The target is a barstar family protein from Clostridium: MKELNTISYFDIDDFEIVISQIQDMGYKVYYINGKETTTIEELFLWIKNEFPLDPPLSGNVNFDAFVDSLWGGLDNKNDEKVAIVWKYTNELIKGDKYRFEKFLKCIKEVAKTLTMEEYGINKPVILKMLLFDNGELFLS

The starting minibinder is: MIRLKDLTKEQRLELVDKVFRENREAIIRYYSENFGLTAEQAEKYYKKYGIRLLAKAERERLEKLKRR

Folding the sequences together gives this model.
């Protein structure tokens, strides 16, 4: 079975197949609907309502708080494999590529430190992010 | 930049205590300002996640030393 990178990019036409495969691998999935998160402000409201967070977030845009809150939320859960699945990523990229990339860096930081004993983890958590769209805006 | 070898034992203990106290206060302020928490609430999160935040700060310090 091929090992996934922390951030993986897929053609949106493969969405159903990829999601079925990751769920068969035992991943708990959290979704971002890109059609409802077309701005960074909408994304942070989505996260406040849909993601495992500790402490809870206000919904204001704050990347440092997001990193620390998501880390705490995931470390407190029982799931050991977690995937964030983002469909229609171009909706944010086309209007705010800079902050989209900052968000990806936040996910990379959380994923790295959820497996490091020196951070006081309860147990290792594997975190992956799967991005789904197409076209040239959709590049790493 | 003060080297630890140039300090007395008492001076070294005072420096360590100061650094620990300053990190605790900074972490509590961080939670208060960025999450809208009271000082009492922020204290609880410092106790819960302070080890992680201290480890993060130490990693950042070490990475700055490696950037040459």

All structures and outcomes here are computed predictions, and none has been measured.

## Ala55Thr

The binder's Ala55, in helix 2, rests against target Tyr119. How does Ala55Thr stack up against the starting design?

Far behind it in predicted binding. The candidate has no reliable placement on the target, perhaps because branched threonine cannot fit where alanine's methyl group sits.

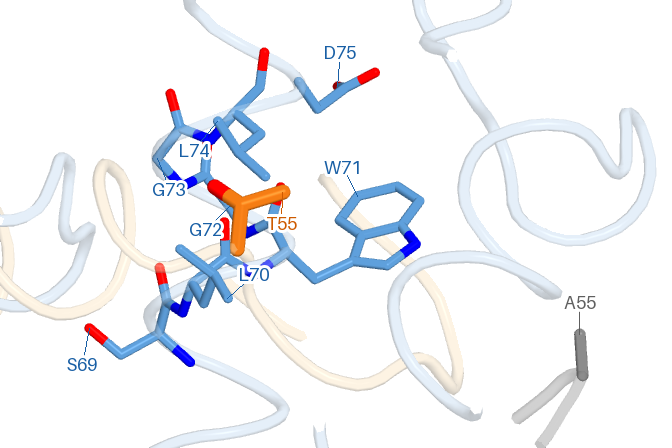
Ala55Thr is overlaid on the earlier pose near target Trp71 and Gly72, with the old side chain gray, the new one orange and target residues blue. The close-ups each come from a single predicted structure, whose polar contacts are dashed; the text goes by what most predictions agree on, which may be fewer bonds.

## Asn34Gln

Asn34, in binder helix 1, hydrogen-bonds to target Asn62. Does Asn34Gln improve binding, or is it a liability?

Neither; it is predicted to be about neutral, so the starting design stays. Glutamine keeps the bond, suggesting room for a longer amide.

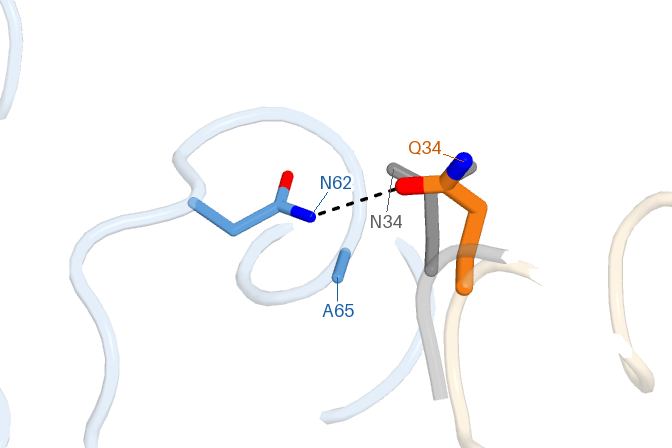
Asn34Gln is shown with target Asn62 and Ala65.

## Asn34Leu and Tyr49Asn

Binder Asn34 bonds to target Asn62. Tyr49, in binder helix 2, hydrogen-bonds to target Asp54 and Asn76 and lies against Asp54, Trp71 and Gly72. Is binding tighter, looser or the same with Asn34Leu and Tyr49Asn?

Much looser, as modelled. Leu34 meets target Ala65, Asn49 holds no lasting contact, and binder Tyr31 and Phe35 lose target Pro55 and Ser69, respectively. Removing the ring may be costly, but the mutations' effects are not separated.

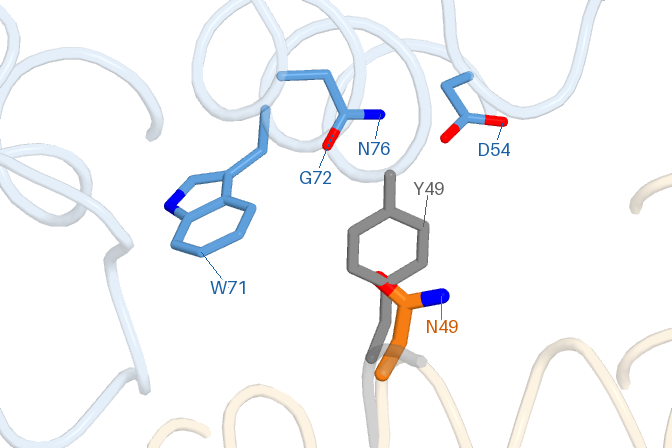
Tyr49Asn is shown with target Asp54, Trp71, Gly72 and Asn76.

## Phe35Val and Lys56Arg

Phe35, in binder helix 1, covers target Pro55, Leu57, Ala65 and Ser69. Lys56, in helix 2, forms a salt bridge with target Asp68. Do Phe35Val and Lys56Arg diminish binding?

No, predicted binding is about unchanged, and the pair is not kept. Val35 reaches only Pro55, which binder Tyr31 releases, while Arg56 preserves the bridge. A new backbone hydrogen bond between binder Arg52 and target Tyr119 may offset the lost packing.

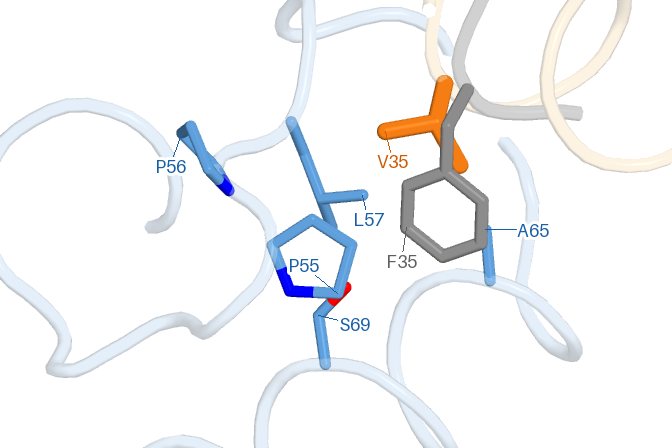
Phe35Val is shown with target Pro55, Leu57, Ala65 and Ser69.

## Tyr30Phe

Tyr30, in binder helix 1, hydrogen-bonds to target Asp68. What does Tyr30Phe do to binding?

It impairs predicted binding severely. Phe30 lies against target Asp64 and Asp68 but has no hydroxyl to donate. Binder Tyr31 picks up a bond to Asp68, while Lys56 loses its salt bridge. The hydroxyl probably helps organize the contacts around this carboxylate.

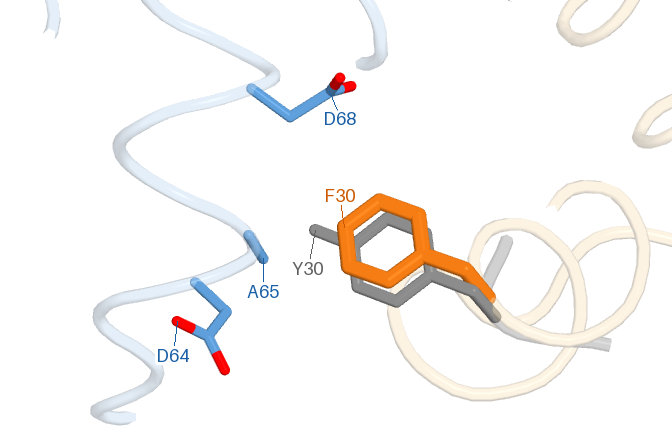
Tyr30Phe is shown with target Asp64, Ala65 and Asp68.

## Tyr49Asp

Binder Tyr49 touches target Asp54, Trp71, Gly72 and Asn76. How does Tyr49Asp compare with the best design so far?

It is predicted to fall far behind. Asp49 only grazes Trp71, and binder Tyr31 loses target Pro55, although binder Ile51 reaches target Gly120. Aspartate likely suffers from lacking a ring and bringing negative charge near Asp54.

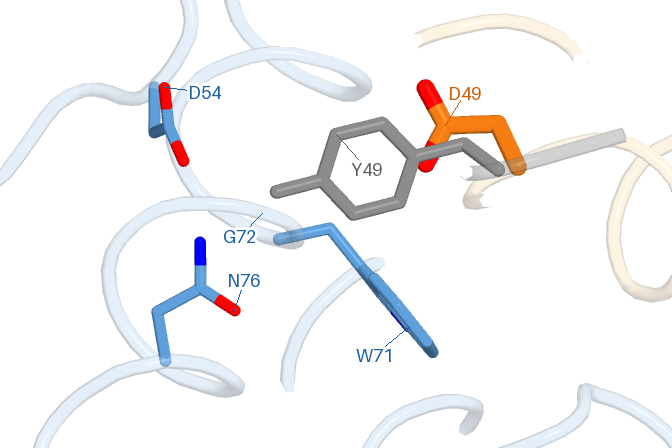
Tyr49Asp is shown with target Asp54, Trp71, Gly72 and Asn76.

## Val19Thr and Tyr49Phe

Val19, in binder helix 1, has no stable target contact, whereas Tyr49 combines ring packing with hydrogen bonds to target Asp54 and Asn76. Are Val19Thr and Tyr49Phe a help or a liability?

They improve predicted binding, and both are carried forward. Phe49 gives up those bonds yet stays against target Asp54, Trp71 and Gly72. Binder Ile51 meets target Gly120, and binder Arg52 gains a backbone bond to target Tyr119, while binder Tyr31 and Phe35 release target Pro55 and Ser69. The ring seems to matter more than its hydroxyl, though neither mutation can be credited alone.

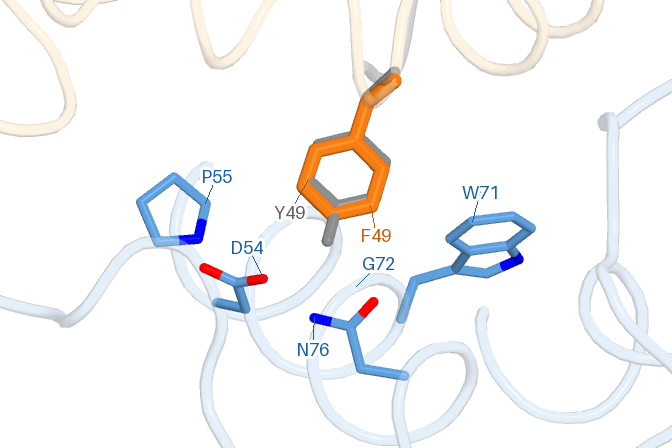
Tyr49Phe is shown with target Asp54, Trp71, Gly72 and Asn76.

## Leu37Phe and Arg52Lys

Leu37, in the binder's loop, touches target Pro55. Arg52, in helix 2, lies along target Asp68, Trp71 and Tyr119, with a salt bridge to Asp68 and a backbone bond to Tyr119. What is the verdict on Leu37Phe with Arg52Lys: tighter, looser or the same?

Far looser, by prediction, with no dependable pose. Phenylalanine might crowd the loop, or lysine might poorly replace arginine's flat guanidinium group; there are no contacts to settle which.

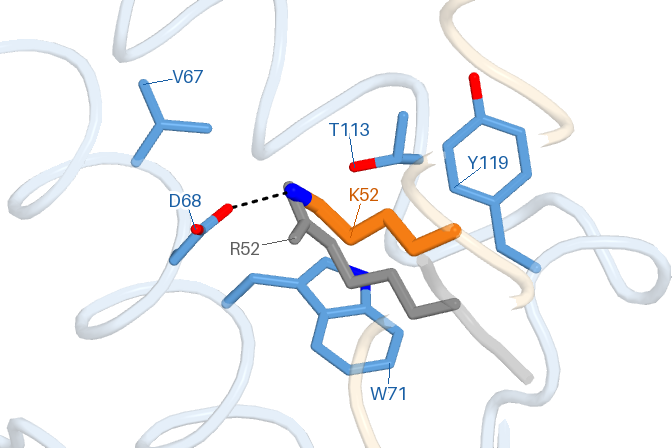
Arg52Lys is shown with target Asp68, Trp71 and Tyr119.

## Lys56Tyr

Binder Lys56 pairs its charge with target Asp68. Is binding diminished by Lys56Tyr?

Yes, predicted binding drops sharply. The pose shifts, with Tyr56 against target Glu109. Binder Tyr30 and Tyr31 gain contacts, but binder Ile51, Arg52 and Arg59 lose, respectively, packing against target Gly120, the Tyr119 backbone bond and the Glu109 salt bridge. Position 56 appears to need positive charge.

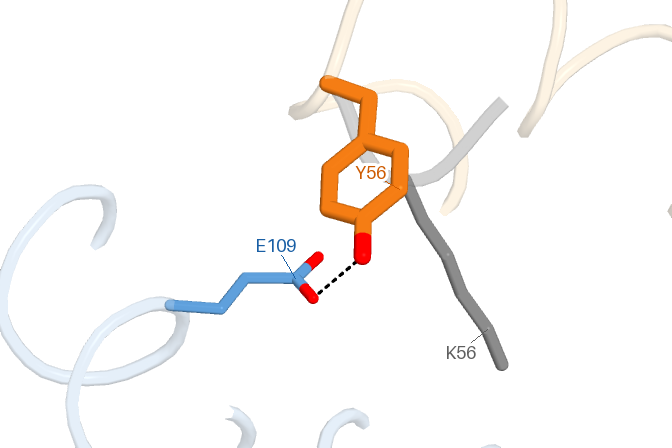
Lys56Tyr is shown with target Glu109, with the old binder overlaid on the new pose.

## Arg52Tyr

Binder Arg52 forms a salt bridge with target Asp68 and leans on Trp71 and Tyr119. How does Arg52Tyr affect binding?

It improves predicted binding and joins the best design so far. Tyr52 hydrogen-bonds to Asp68 and retains the packing and the Tyr119 backbone bond. Its ring plausibly suits these aromatic neighbors while its hydroxyl still reaches the acid.

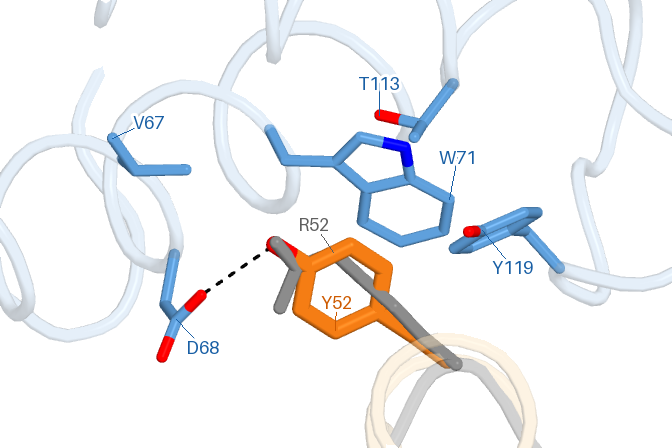
Arg52Tyr is shown with target Asp68, Trp71 and Tyr119.

## Ala42Ser

Ala42, in binder helix 2, makes no persistent target contact. Where does Ala42Ser stand against the best design so far?

Roughly level in computed binding, so alanine stays. Serine finds no partner on the target either, which probably explains the tie.

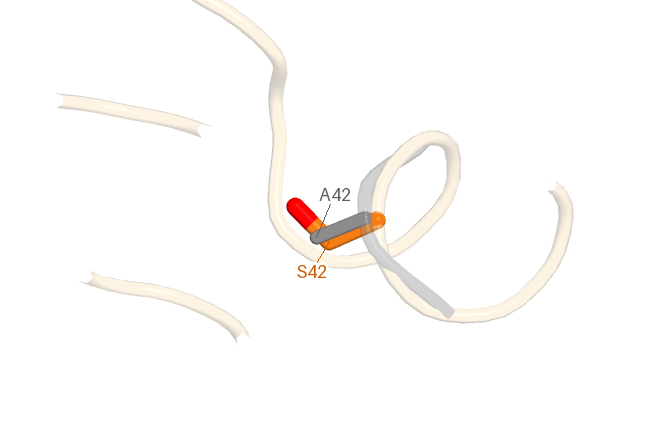
Ala42Ser is shown with no target residue near enough to draw.

## Arg12His and Tyr45Asn

Arg12, in binder helix 1, brushes target Glu117 and Glu118. Tyr45, in helix 2, hydrogen-bonds to target Asp54 and rests on Asp54 and Pro55. Do Arg12His and Tyr45Asn help or hurt?

They are a large predicted liability. His12 has no lasting contact, and the binder docks differently, with Asn45 bonding to target Gln21 and Asp24 and touching Met25. Losing the tyrosine may unseat it, though Arg12His could contribute.

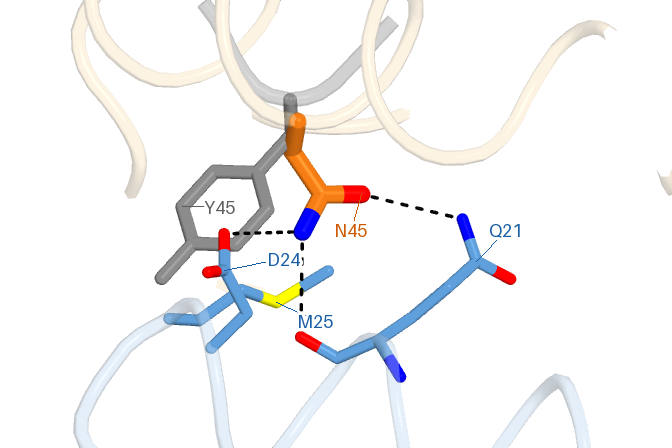
Tyr45Asn is shown with target Gln21, Asp24 and Met25, with the old binder overlaid on the new pose.

## Tyr52His

Binder Tyr52 bonds to target Asp68 and nestles against Trp71 and Tyr119. Is binding tighter, looser or the same with Tyr52His?

Much looser, as computed. In a shifted pose, His52 keeps the aromatic neighbors and the Tyr119 backbone bond but loses Asp68, probably because it is too short.

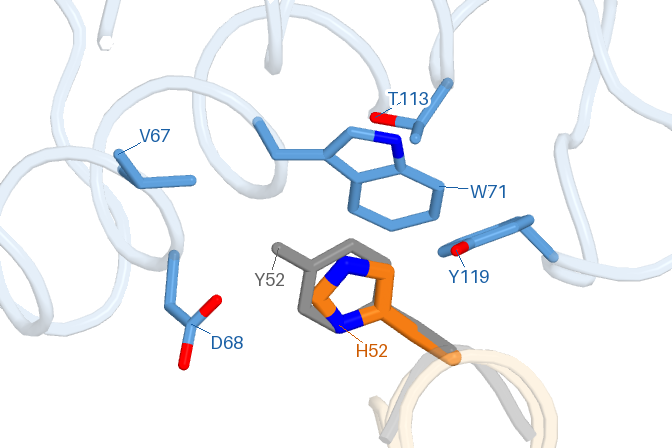
Tyr52His is shown with target Asp68, Trp71 and Tyr119.

## Tyr52Asn

Binder Tyr52 spans target Asp68, Trp71 and Tyr119. Does Tyr52Asn diminish binding?

Yes, greatly, according to the prediction. The binder adopts another pose, with no stable target contact for Asn52. A small amide apparently offers neither the reach nor the packing surface.

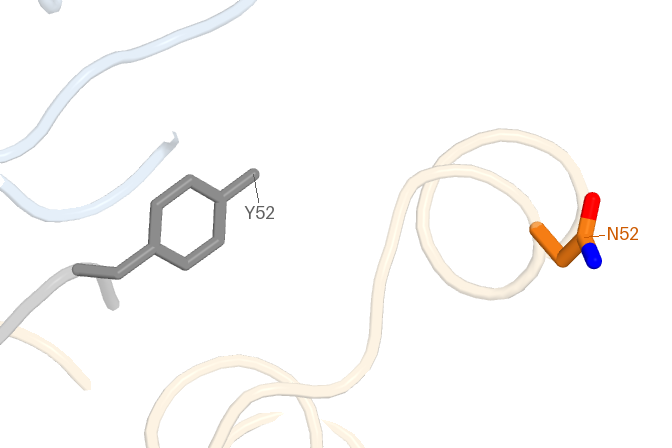
Tyr52Asn is shown with the old binder overlaid on the new pose and no target residue near enough to draw.

## Phe35Met and Lys48Ile

Binder Phe35 covers target Pro55, Leu57 and Ala65, and Lys48, in binder helix 2, forms a salt bridge with target Asp54. What do Phe35Met and Lys48Ile do to binding?

They badly impair predicted binding, leaving no trustworthy pose. Isoleucine cannot form the bridge, and flexible methionine may pack less well, but either could be responsible.

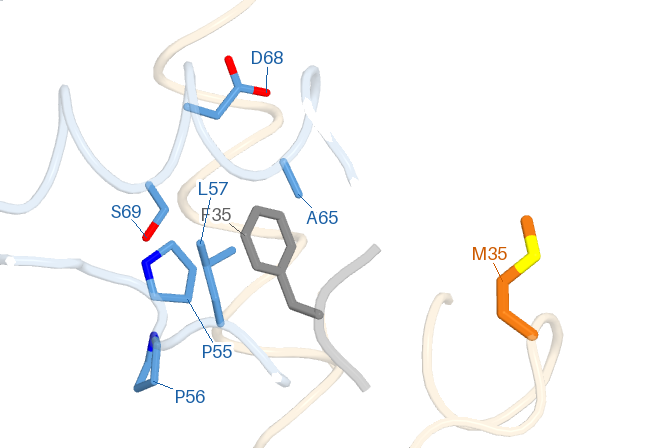
Phe35Met is overlaid on the earlier pose near target Pro55, Leu57 and Ala65.

## Tyr31Trp

Tyr31, in binder helix 1, now only skims target Pro55. How does Tyr31Trp stack up against the best design so far?

Far behind it in modelled binding. Trp31 settles against Pro55, but binder Phe49 loses target Asp54. The bulkier ring may disturb nearby packing, though the contacts hardly explain so large a drop.

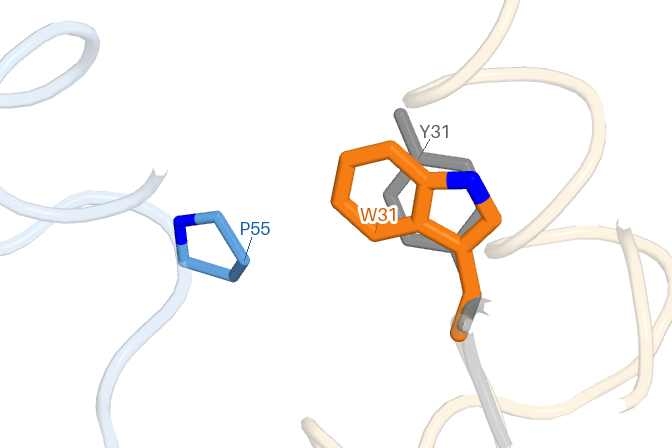
Tyr31Trp is shown with target Pro55.

## Gln11Glu and Lys44Arg

Neither Gln11, in binder helix 1, nor Lys44, in helix 2, consistently touches the target. Do Gln11Glu and Lys44Arg improve binding, or are they a liability?

Neither; the candidate is predicted to be about neutral and is not kept. The new side chains also lack steady target contacts, which is the likely reason.

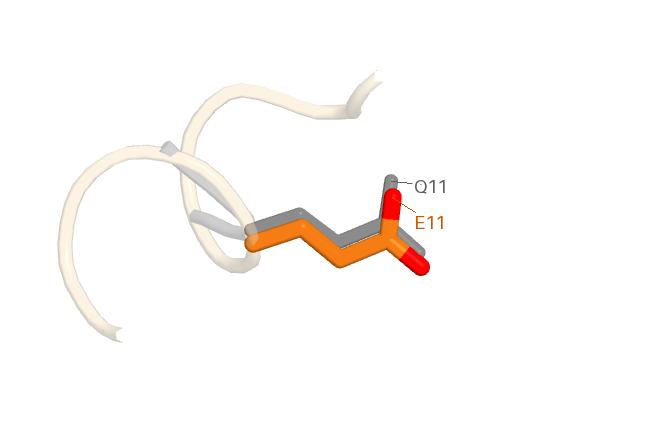
Gln11Glu is shown with no target residue near enough to draw.

## What does this target want from a binder?

The best design overall carries Val19Thr, Tyr49Phe and Arg52Tyr, has a confidently modelled interface, and is predicted to bind far better than the start: MIRLKDLTKEQRLELVDKTFRENREAIIRYYSENFGLTAEQAEKYYKKFGIYLLAKAERERLEKLKRR

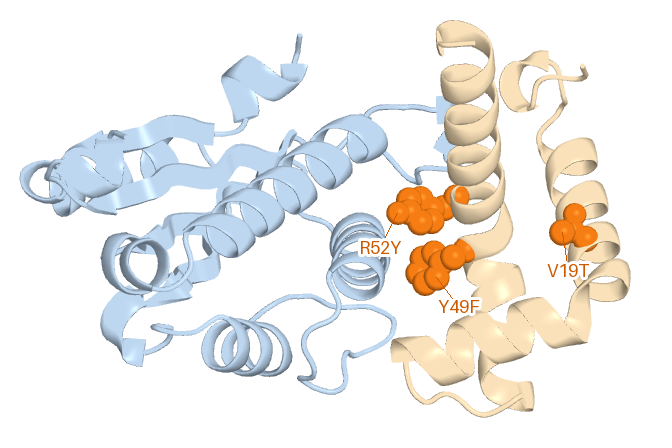
The final complex shows the target in pale blue and the binder in pale orange, with the mutated side chains as orange spheres.

The predictions favor surrounding target Asp68 with hydrogen-bond donors and positive charge: binder Tyr30, Tyr52 and Lys56, with arginine apparently tolerated at 56. Tyrosine is the best residue tried at 52, probably because it reaches that acid while packing against target Trp71 and Tyr119.

They also favor a ring at binder position 49 against target Trp71 and Gly72, with no need for a hydroxyl. Binder Tyr45 and Lys48 engage target Asp54, and hydrophobic Phe35 and Leu37 cover target Pro55, although these positions change only in paired mutations. An amide at binder position 34 suits target Asn62, small binder Ala55 fits against target Tyr119, and binder Arg59, never mutated, pairs with target Glu109.

The predictions disfavor short polar residues at binder positions 49 and 52, phenylalanine at 30, tryptophan at 31, threonine at 55 and tyrosine at 56. Candidates that change only residues without target contacts make little predicted difference.